Biochemist: The target is a DUF4292 domain-containing protein from a Myxococcales bacterium: MRRLFAIGLVALSACLESPQSEVAYSAFATSDLASSFEANGIRVRLSRAEFAFGPAYFCAASSGSSALCKSALGEIVQVSRIDLLAPGPQALGTVKGFTGQVRSVSYDLGLHWFDTSFAVEPSSTAPEAHSMVFEGTLARVGEPEEGFRLVVDVVPQYHGQRAVPTAPAEAEIADERTKLTVALTPEAWLRQIDFDAVLRTAKRPIVLDTKSPAHDAVLVGLKVARPPEFRFSRL

The starting nanobody is: QVQLVESGGGLVQPGGRLRLSCAASGFTSFFSGYQWYRQSPGTERELVAAIITAYDKTDYGDSVKGRFTISRDNAKTTVYLEMNSLKPEDTATYYCSAKRLFISYWGRGTQVTVSS

Here is the predicted structure of the unmutated complex.
Amino acid sequence: MRRLFAIGLVALSACLESPQSEVAYSAFATSDLASSFEANGIRVRLSRAEFAFGPAYFCAASSGSSALCKSALGEIVQVSRIDLLAPGPQALGTVKGFTGQVRSVSYDLGLHWFDTSFAVEPSSTAPEAHSMVFEGTLARVGEPEEGFRLVVDVVPQYHGQRAVPTAPAEAEIADERTKLTVALTPEAWLRQIDFDAVLRTAKRPIVLDTKSPAHDAVLVGLKVARPPEFRFSRL
Amino acid sequence: QVQLVESGGGLVQPGGRLRLSCAASGFTSFFSGYQWYRQSPGTERELVAAIITAYDKTDYGDSVKGRFTISRDNAKTTVYLEMNSLKPEDTATYYCSAKRLFISYWGRGTQVTVSS
């Protein structure tokens, strides 16, 4: 009698036990950004390019939204400040979670509105409380360089939602021999800016804030044209 | 298996102090955040205070800001709510909550009553 109940209960417990294992693996960012490039006859030189990444949540559903992703397979809970001009990979911390099939990601860029927060708040690691900060100079061919500063905020639109509520991320996570690389192409984002219009119309000193067309251009670049790519590899 | 157990509730006079504790067990990784909620009969559950461990960030509801402090003991998986200058309107059941991988875990609550 006791052995049959114990065997039955153990069998039911074993059937209910997840086949998933807890895993932890490293995450890195890479940046494709030259410190100098030309756009529409305007020389852009960058002396500062900073980017805030995180937190991020990886889901088995094709959408990272809370309606379709009831539990994440992995999370990066820290926010990292990335120098977009620095060569080589930069740490984003550790993905902590479980083995399984990742199909999507949701993430913030240093400005967060968790369900437990009363307002949108910057992370302490966000550069000057922004998602991105760029500084440098602009010059027409044969003309003096002019200084510029650009700030970009990627703001969560709804309480409890990530600033990027869903993006593609495809991988089978089998073990801790996994590496995540978030590949960033910020030059493609900056090339959305009409720098000629900036030089023609901006008040001096050139400070392109969150109300500027340059801000919106970078958002189009990041959210639509060339989103961050989430690449999983085995070590 | 994750379990959260609140303690430290009770009856206190207006202007008094209480310290609530929330002990977590059955967890092999740290939570990404901890929260205190409260609920009075006939009302919706209200967020009181939150801590996001990865950012060392705290946040508070307007009605408790400056009077309540959320904190965590890094050596123990314990979260605290220090409540000062208590008012009758702080009377509620207080719930500890923690979050990991979009899953929220809840304690059973502890009663706080502020009465003359």

Structural biologist: All structures and binding effects here are computed predictions, not laboratory measurements.

Biochemist: Numbering sequentially along each chain, what do the nanobody swaps S29Y in CDR1 and A50G in CDR2 do?

Structural biologist: Predicted affinity falls. Ser29 only grazes the target's Glu22, while Ala50 rests against its Thr116. Glycine removes that methyl group and may loosen the backbone, but the variant's placement is uncertain and neither swap is isolated.

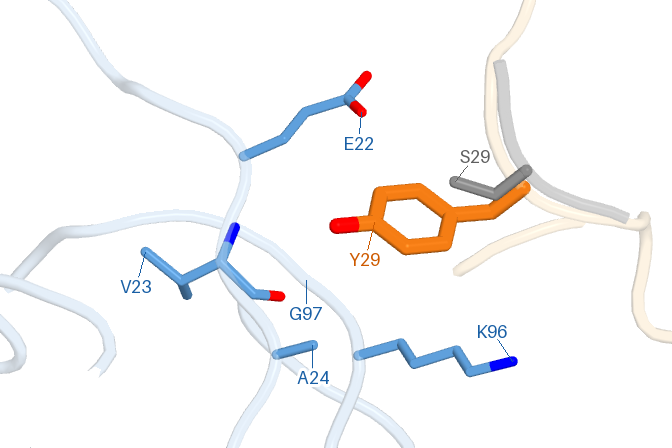
S29Y near target Glu22 and Lys96, with the old side chain gray, the new one orange and target residues blue. Dashes in these pictures mark polar contacts in a single prediction; the discussion ignores those that don't recur across predictions.

Biochemist: What about F102M in CDR3?

Structural biologist: The modelled interface improves greatly, making this the parent. Methionine meets the same target residues as phenylalanine: Tyr57, Cys69, Ser71 and Ala72. The contacts don't explain the gain, though a flexible hydrophobic chain may fit better than a rigid ring.

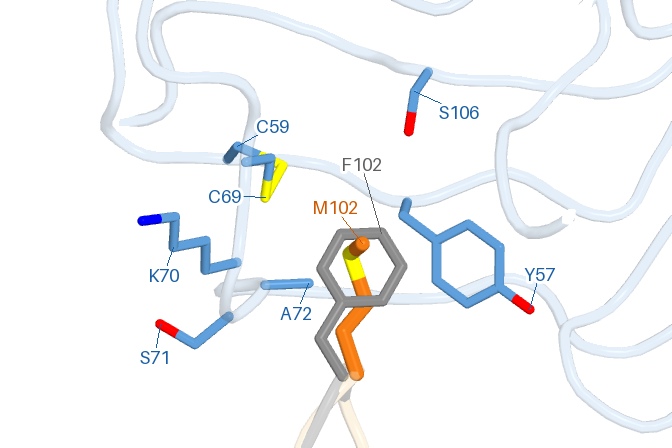
F102M beside target Tyr57, Cys69, Ser71 and Ala72.

Biochemist: And S29Y alone?

Structural biologist: Predicted affinity hardly changes, so the parent stays. Serine has no steady partner; tyrosine reaches the target's Glu22 and Lys96 and hydrogen-bonds to its Val23 backbone, to no evident benefit. That suggests A50G caused the earlier loss, although the parent differs.

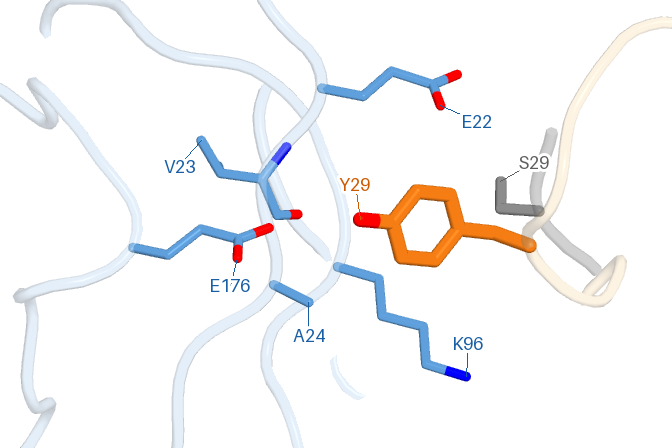
S29Y beside target Glu22, Val23 and Lys96.

Biochemist: Next, F30Y, A50H, Y55P and L101V together?

Structural biologist: They are predicted to impair binding severely, leaving no reliable arrangement. In the parent, CDR2's Tyr55 lies against a target patch including Val79, His112 and Phe114, and CDR3's Leu101 nestles against Ala72, Gly74, Glu75, Gly97 and Phe98. Shortening either could cost packing, but the blame can't be divided among the four.

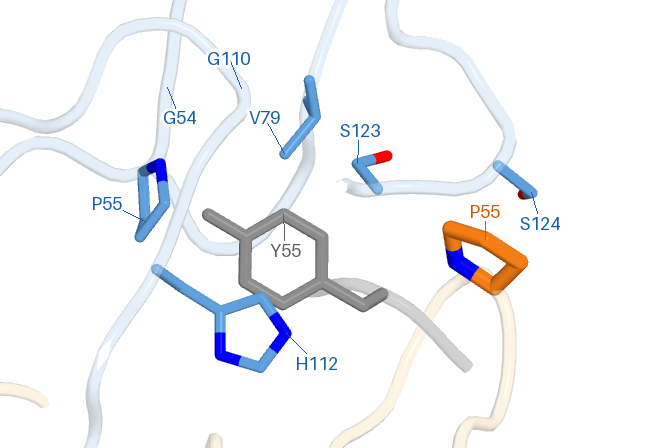
Y55P near target Val79, His112 and Ser123.

Biochemist: What does L101A do by itself?

Structural biologist: Predicted affinity falls sharply, and the model can't place the nanobody with confidence. Leu101's backbone hydrogen-bonds to the target's Ala72 and Glu75. Alanine could still make those bonds, so the leucine side chain probably holds the loop in position.

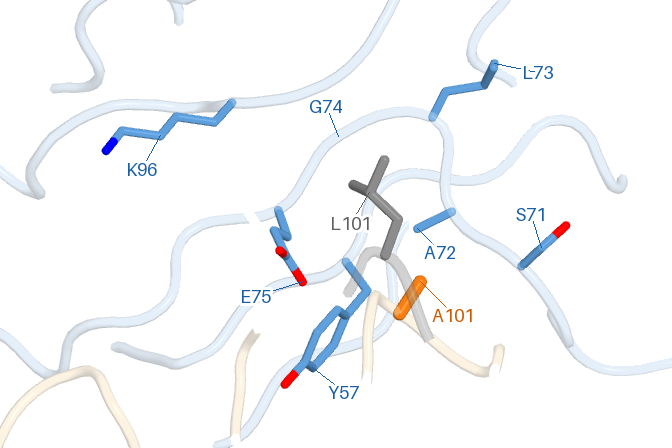
L101A near target Ala72, Gly74 and Glu75.

Biochemist: How about S29Y, A50M, Y55D and S104L?

Structural biologist: The modelled interface improves, and all four enter the parent. Tyr29 touches the target's Glu22 and Lys96. Met50 reaches Ser117 and Phe118, where alanine met Thr116. Asp55 trades tyrosine's broad contacts for hydrogen bonds to Ser124. In CDR3, Leu104 leans on the target's Thr116, where serine had no steady contact. This step alone can't assign credit.

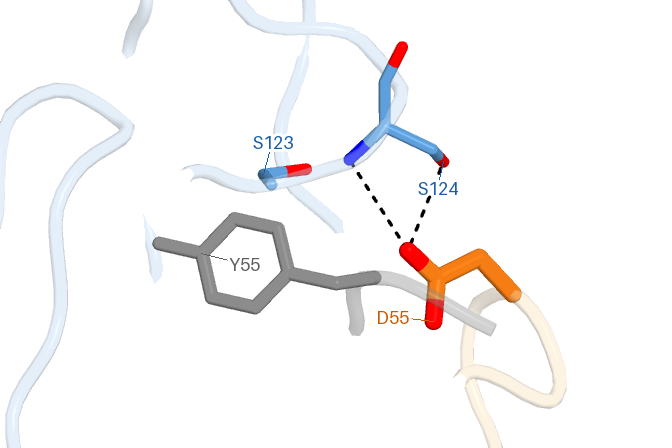
Y55D beside target Ser123 and Ser124.

Biochemist: And R100M with L101E, both in CDR3?

Structural biologist: The nanobody is far less likely to bind, by the model, and has no dependable position. Methionine cannot keep Arg100's salt bridge to the target's Glu22, and glutamate would bring negative charge into leucine's snug site beside the target's Glu75. Either could be responsible.

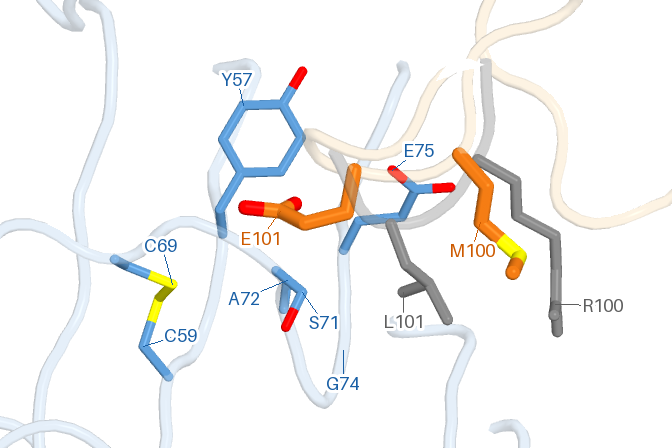
R100M and L101E near target Tyr57, Ala72 and Glu75.

Biochemist: What happens on reverting position 104 with L104S?

Structural biologist: Predicted affinity drops steeply. Serine loses the contact with the target's Thr116, and framework Leu47 loses its own with the target's Ser117. Leu104 therefore seems an important part of the earlier combined gain.

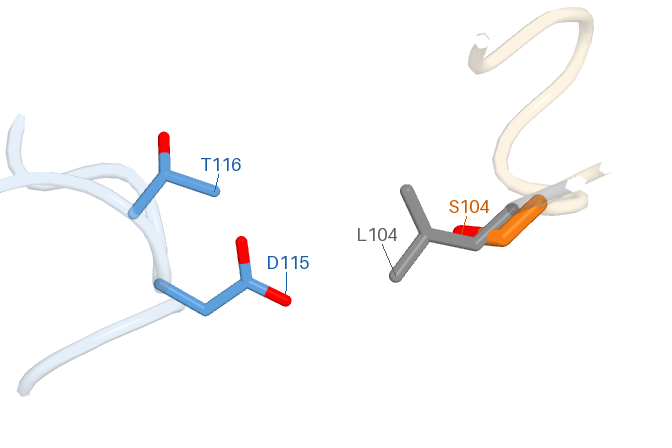
L104S beside target Asp115 and Thr116.

Biochemist: What of T28N in CDR1 with I52L in CDR2?

Structural biologist: The pair is expected to enhance affinity and is carried forward. Asn28 only brushes the target's Glu22, to which threonine hydrogen-bonded, while Leu52 keeps isoleucine's contact with Phe114. Met102 also gains the target's Lys70. A subtle repositioning may help, but neither swap can claim the credit.

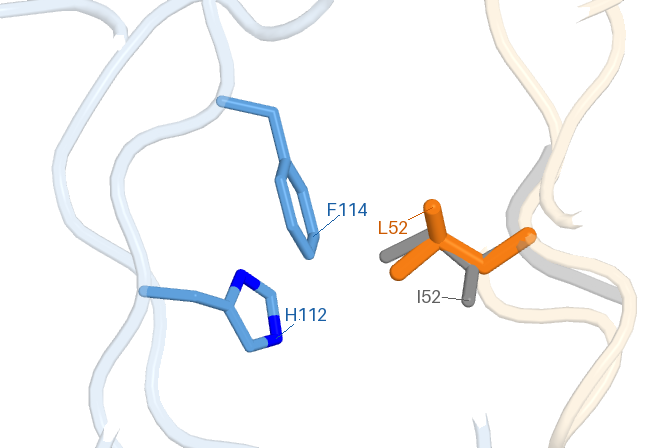
I52L beside target His112 and Phe114.

Biochemist: And L101F?

Structural biologist: It is expected to reduce affinity greatly, with no trustworthy complex emerging. The ring may be too bulky for leucine's place against the target's Gly74 and Gly97. Since alanine also fares badly, shape seems to matter alongside hydrophobicity.

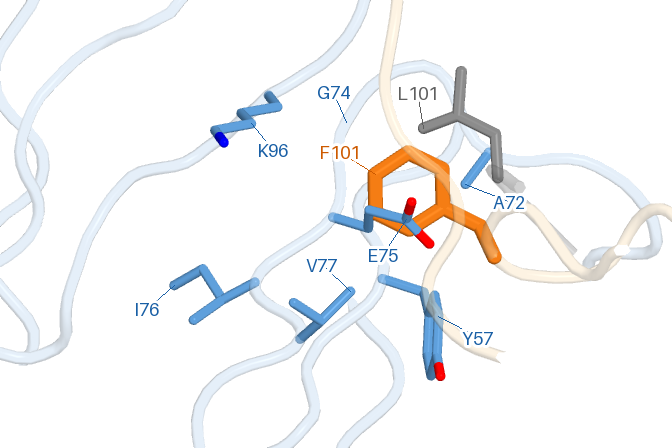
L101F near target Ala72, Gly74 and Glu75.

Biochemist: Now L52K, K57S, D59E and I103G?

Structural biologist: The modelled interface deteriorates badly, and the new contacts can't be read. Lysine would put charge against the target's Phe114, serine gives up Lys57's salt bridge to Glu121, glutamate extends a negative charge already near Glu121, and glycine strips away Ile103's contact with Ser71. Any of these might contribute.

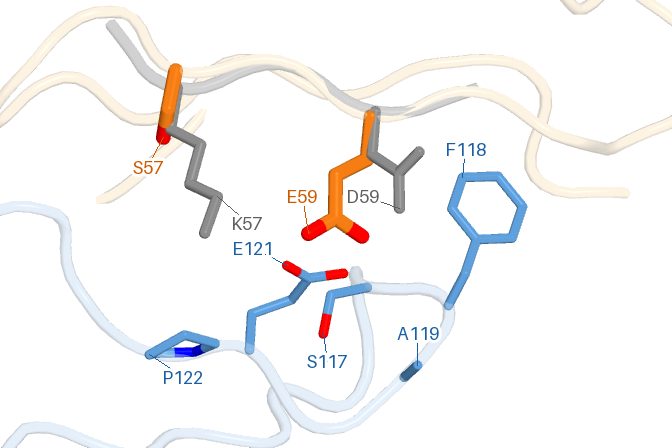
K57S and D59E near target Phe118, Glu121 and Pro122.

Biochemist: What about S32D, Q35N, D55S and R100M?

Structural biologist: Predicted affinity falls a long way, and the docking is uncertain. In the parent, these positions meet the target's Val77, Thr116, Ser124 and Glu22, respectively. Aspartate beside valine seems unfavorable, and Arg100's salt bridge is again removed, but no single cause is established.

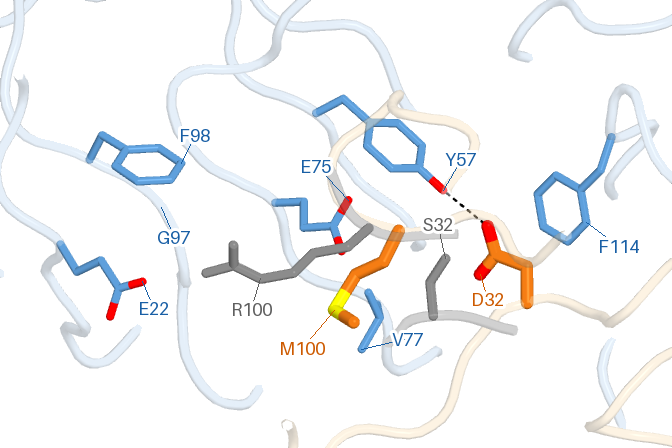
S32D and R100M near target Glu22, Val77 and Phe98.

Biochemist: How does D59F in CDR2 fare?

Structural biologist: It is predicted to impair binding heavily, with no convincing placement. Asp59 lies against the target's Phe118 and near its like-charged Glu121, so phenylalanine looks attractive on paper. The contacts don't explain the loss; perhaps the ring lacks room.

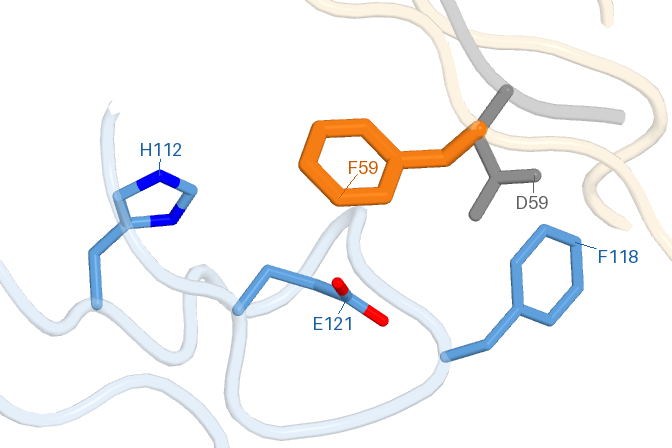
D59F near target His112, Phe118 and Glu121.

Biochemist: And L104N?

Structural biologist: The modelled interface deteriorates. Asparagine only skims the target's Asp115 and Thr116, and Leu47 again loses the target's Ser117. Both polar replacements suggest that leucine's nonpolar bulk is useful here.

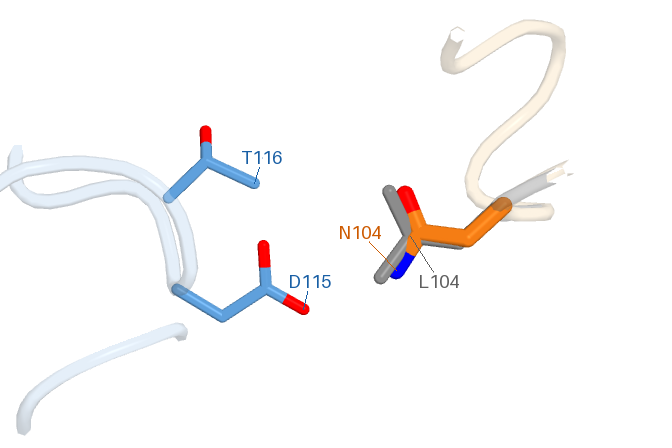
L104N beside target Asp115 and Thr116.

Biochemist: What does K57H in CDR2 do?

Structural biologist: Predicted affinity rises, giving a new parent. Lysine forms a salt bridge with the target's Glu121 and a hydrogen bond to its Pro122 backbone. Histidine instead lies against Glu121 and hydrogen-bonds to it, while Met50 gains contact with the target's Ser117. Close fit may outweigh a full charge here.

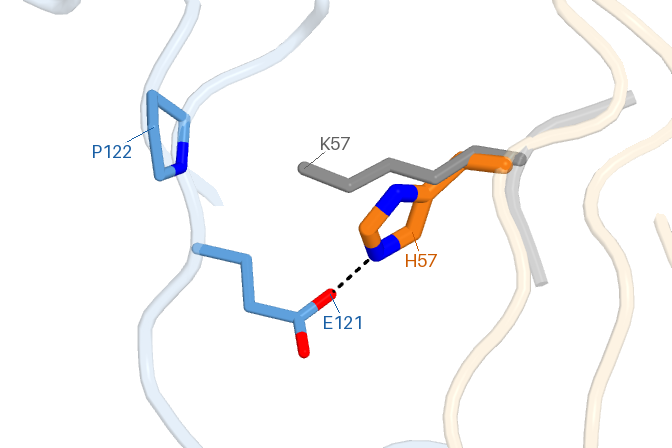
K57H beside target Glu121 and Pro122.

Biochemist: And I103Y in CDR3?

Structural biologist: By the model, binding is much less likely, and the arrangement becomes unclear. Ile103 sits against the target's Ser71, where a larger ring may crowd the loop.

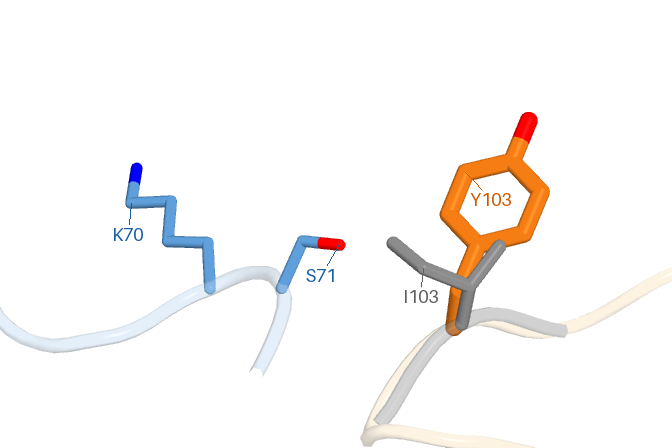
I103Y near target Lys70 and Ser71.

Biochemist: Which design is best overall?

Structural biologist: The parent carrying T28N, S29Y, A50M, I52L, Y55D, K57H, F102M and S104L. It has a confidently modelled interface and far higher predicted affinity than the start.

Its sequence is: QVQLVESGGGLVQPGGRLRLSCAASGFNYFFSGYQWYRQSPGTERELVAMILTADDHTDYGDSVKGRFTISRDNAKTTVYLEMNSLKPEDTATYYCSAKRLMILYWGRGTQVTVSS

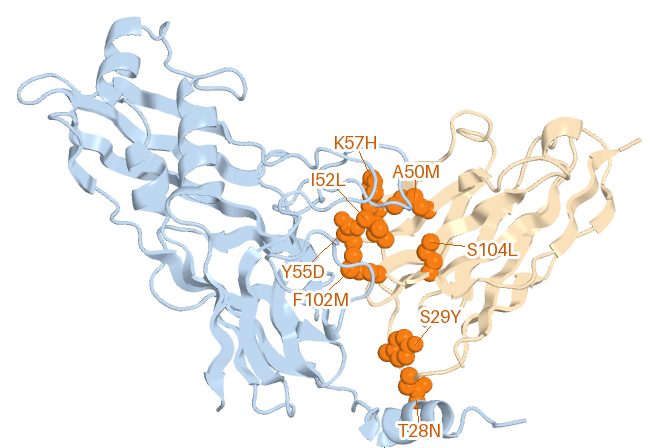
The final complex, with the target pale blue, the nanobody pale orange and changed side chains as orange spheres.

Biochemist: So what does this target want from a binder?

Structural biologist: The predictions favor a well-fitted hydrophobic CDR3: Leu101 against the target's Ala72, Gly74 and Phe98, Met102 against its Tyr57 and Cys69 to Ala72, Ile103 at Ser71, and Leu104 at Thr116. Beside these, the nanobody's Lys99 and Arg100 form salt bridges to Asp115 and Glu22, though neither is tested alone.

In CDR2, they favor histidine at 57 facing the target's Glu121, and keeping Asp59. Met50, Leu52 and Asp55 suit the target's Ser117, Phe114 and Ser124, but arrive only in combinations.

They disfavor shrinking or enlarging Leu101, aromatic rings at binder positions 59 and 103, phenylalanine in place of Met102, and small polar residues at 104.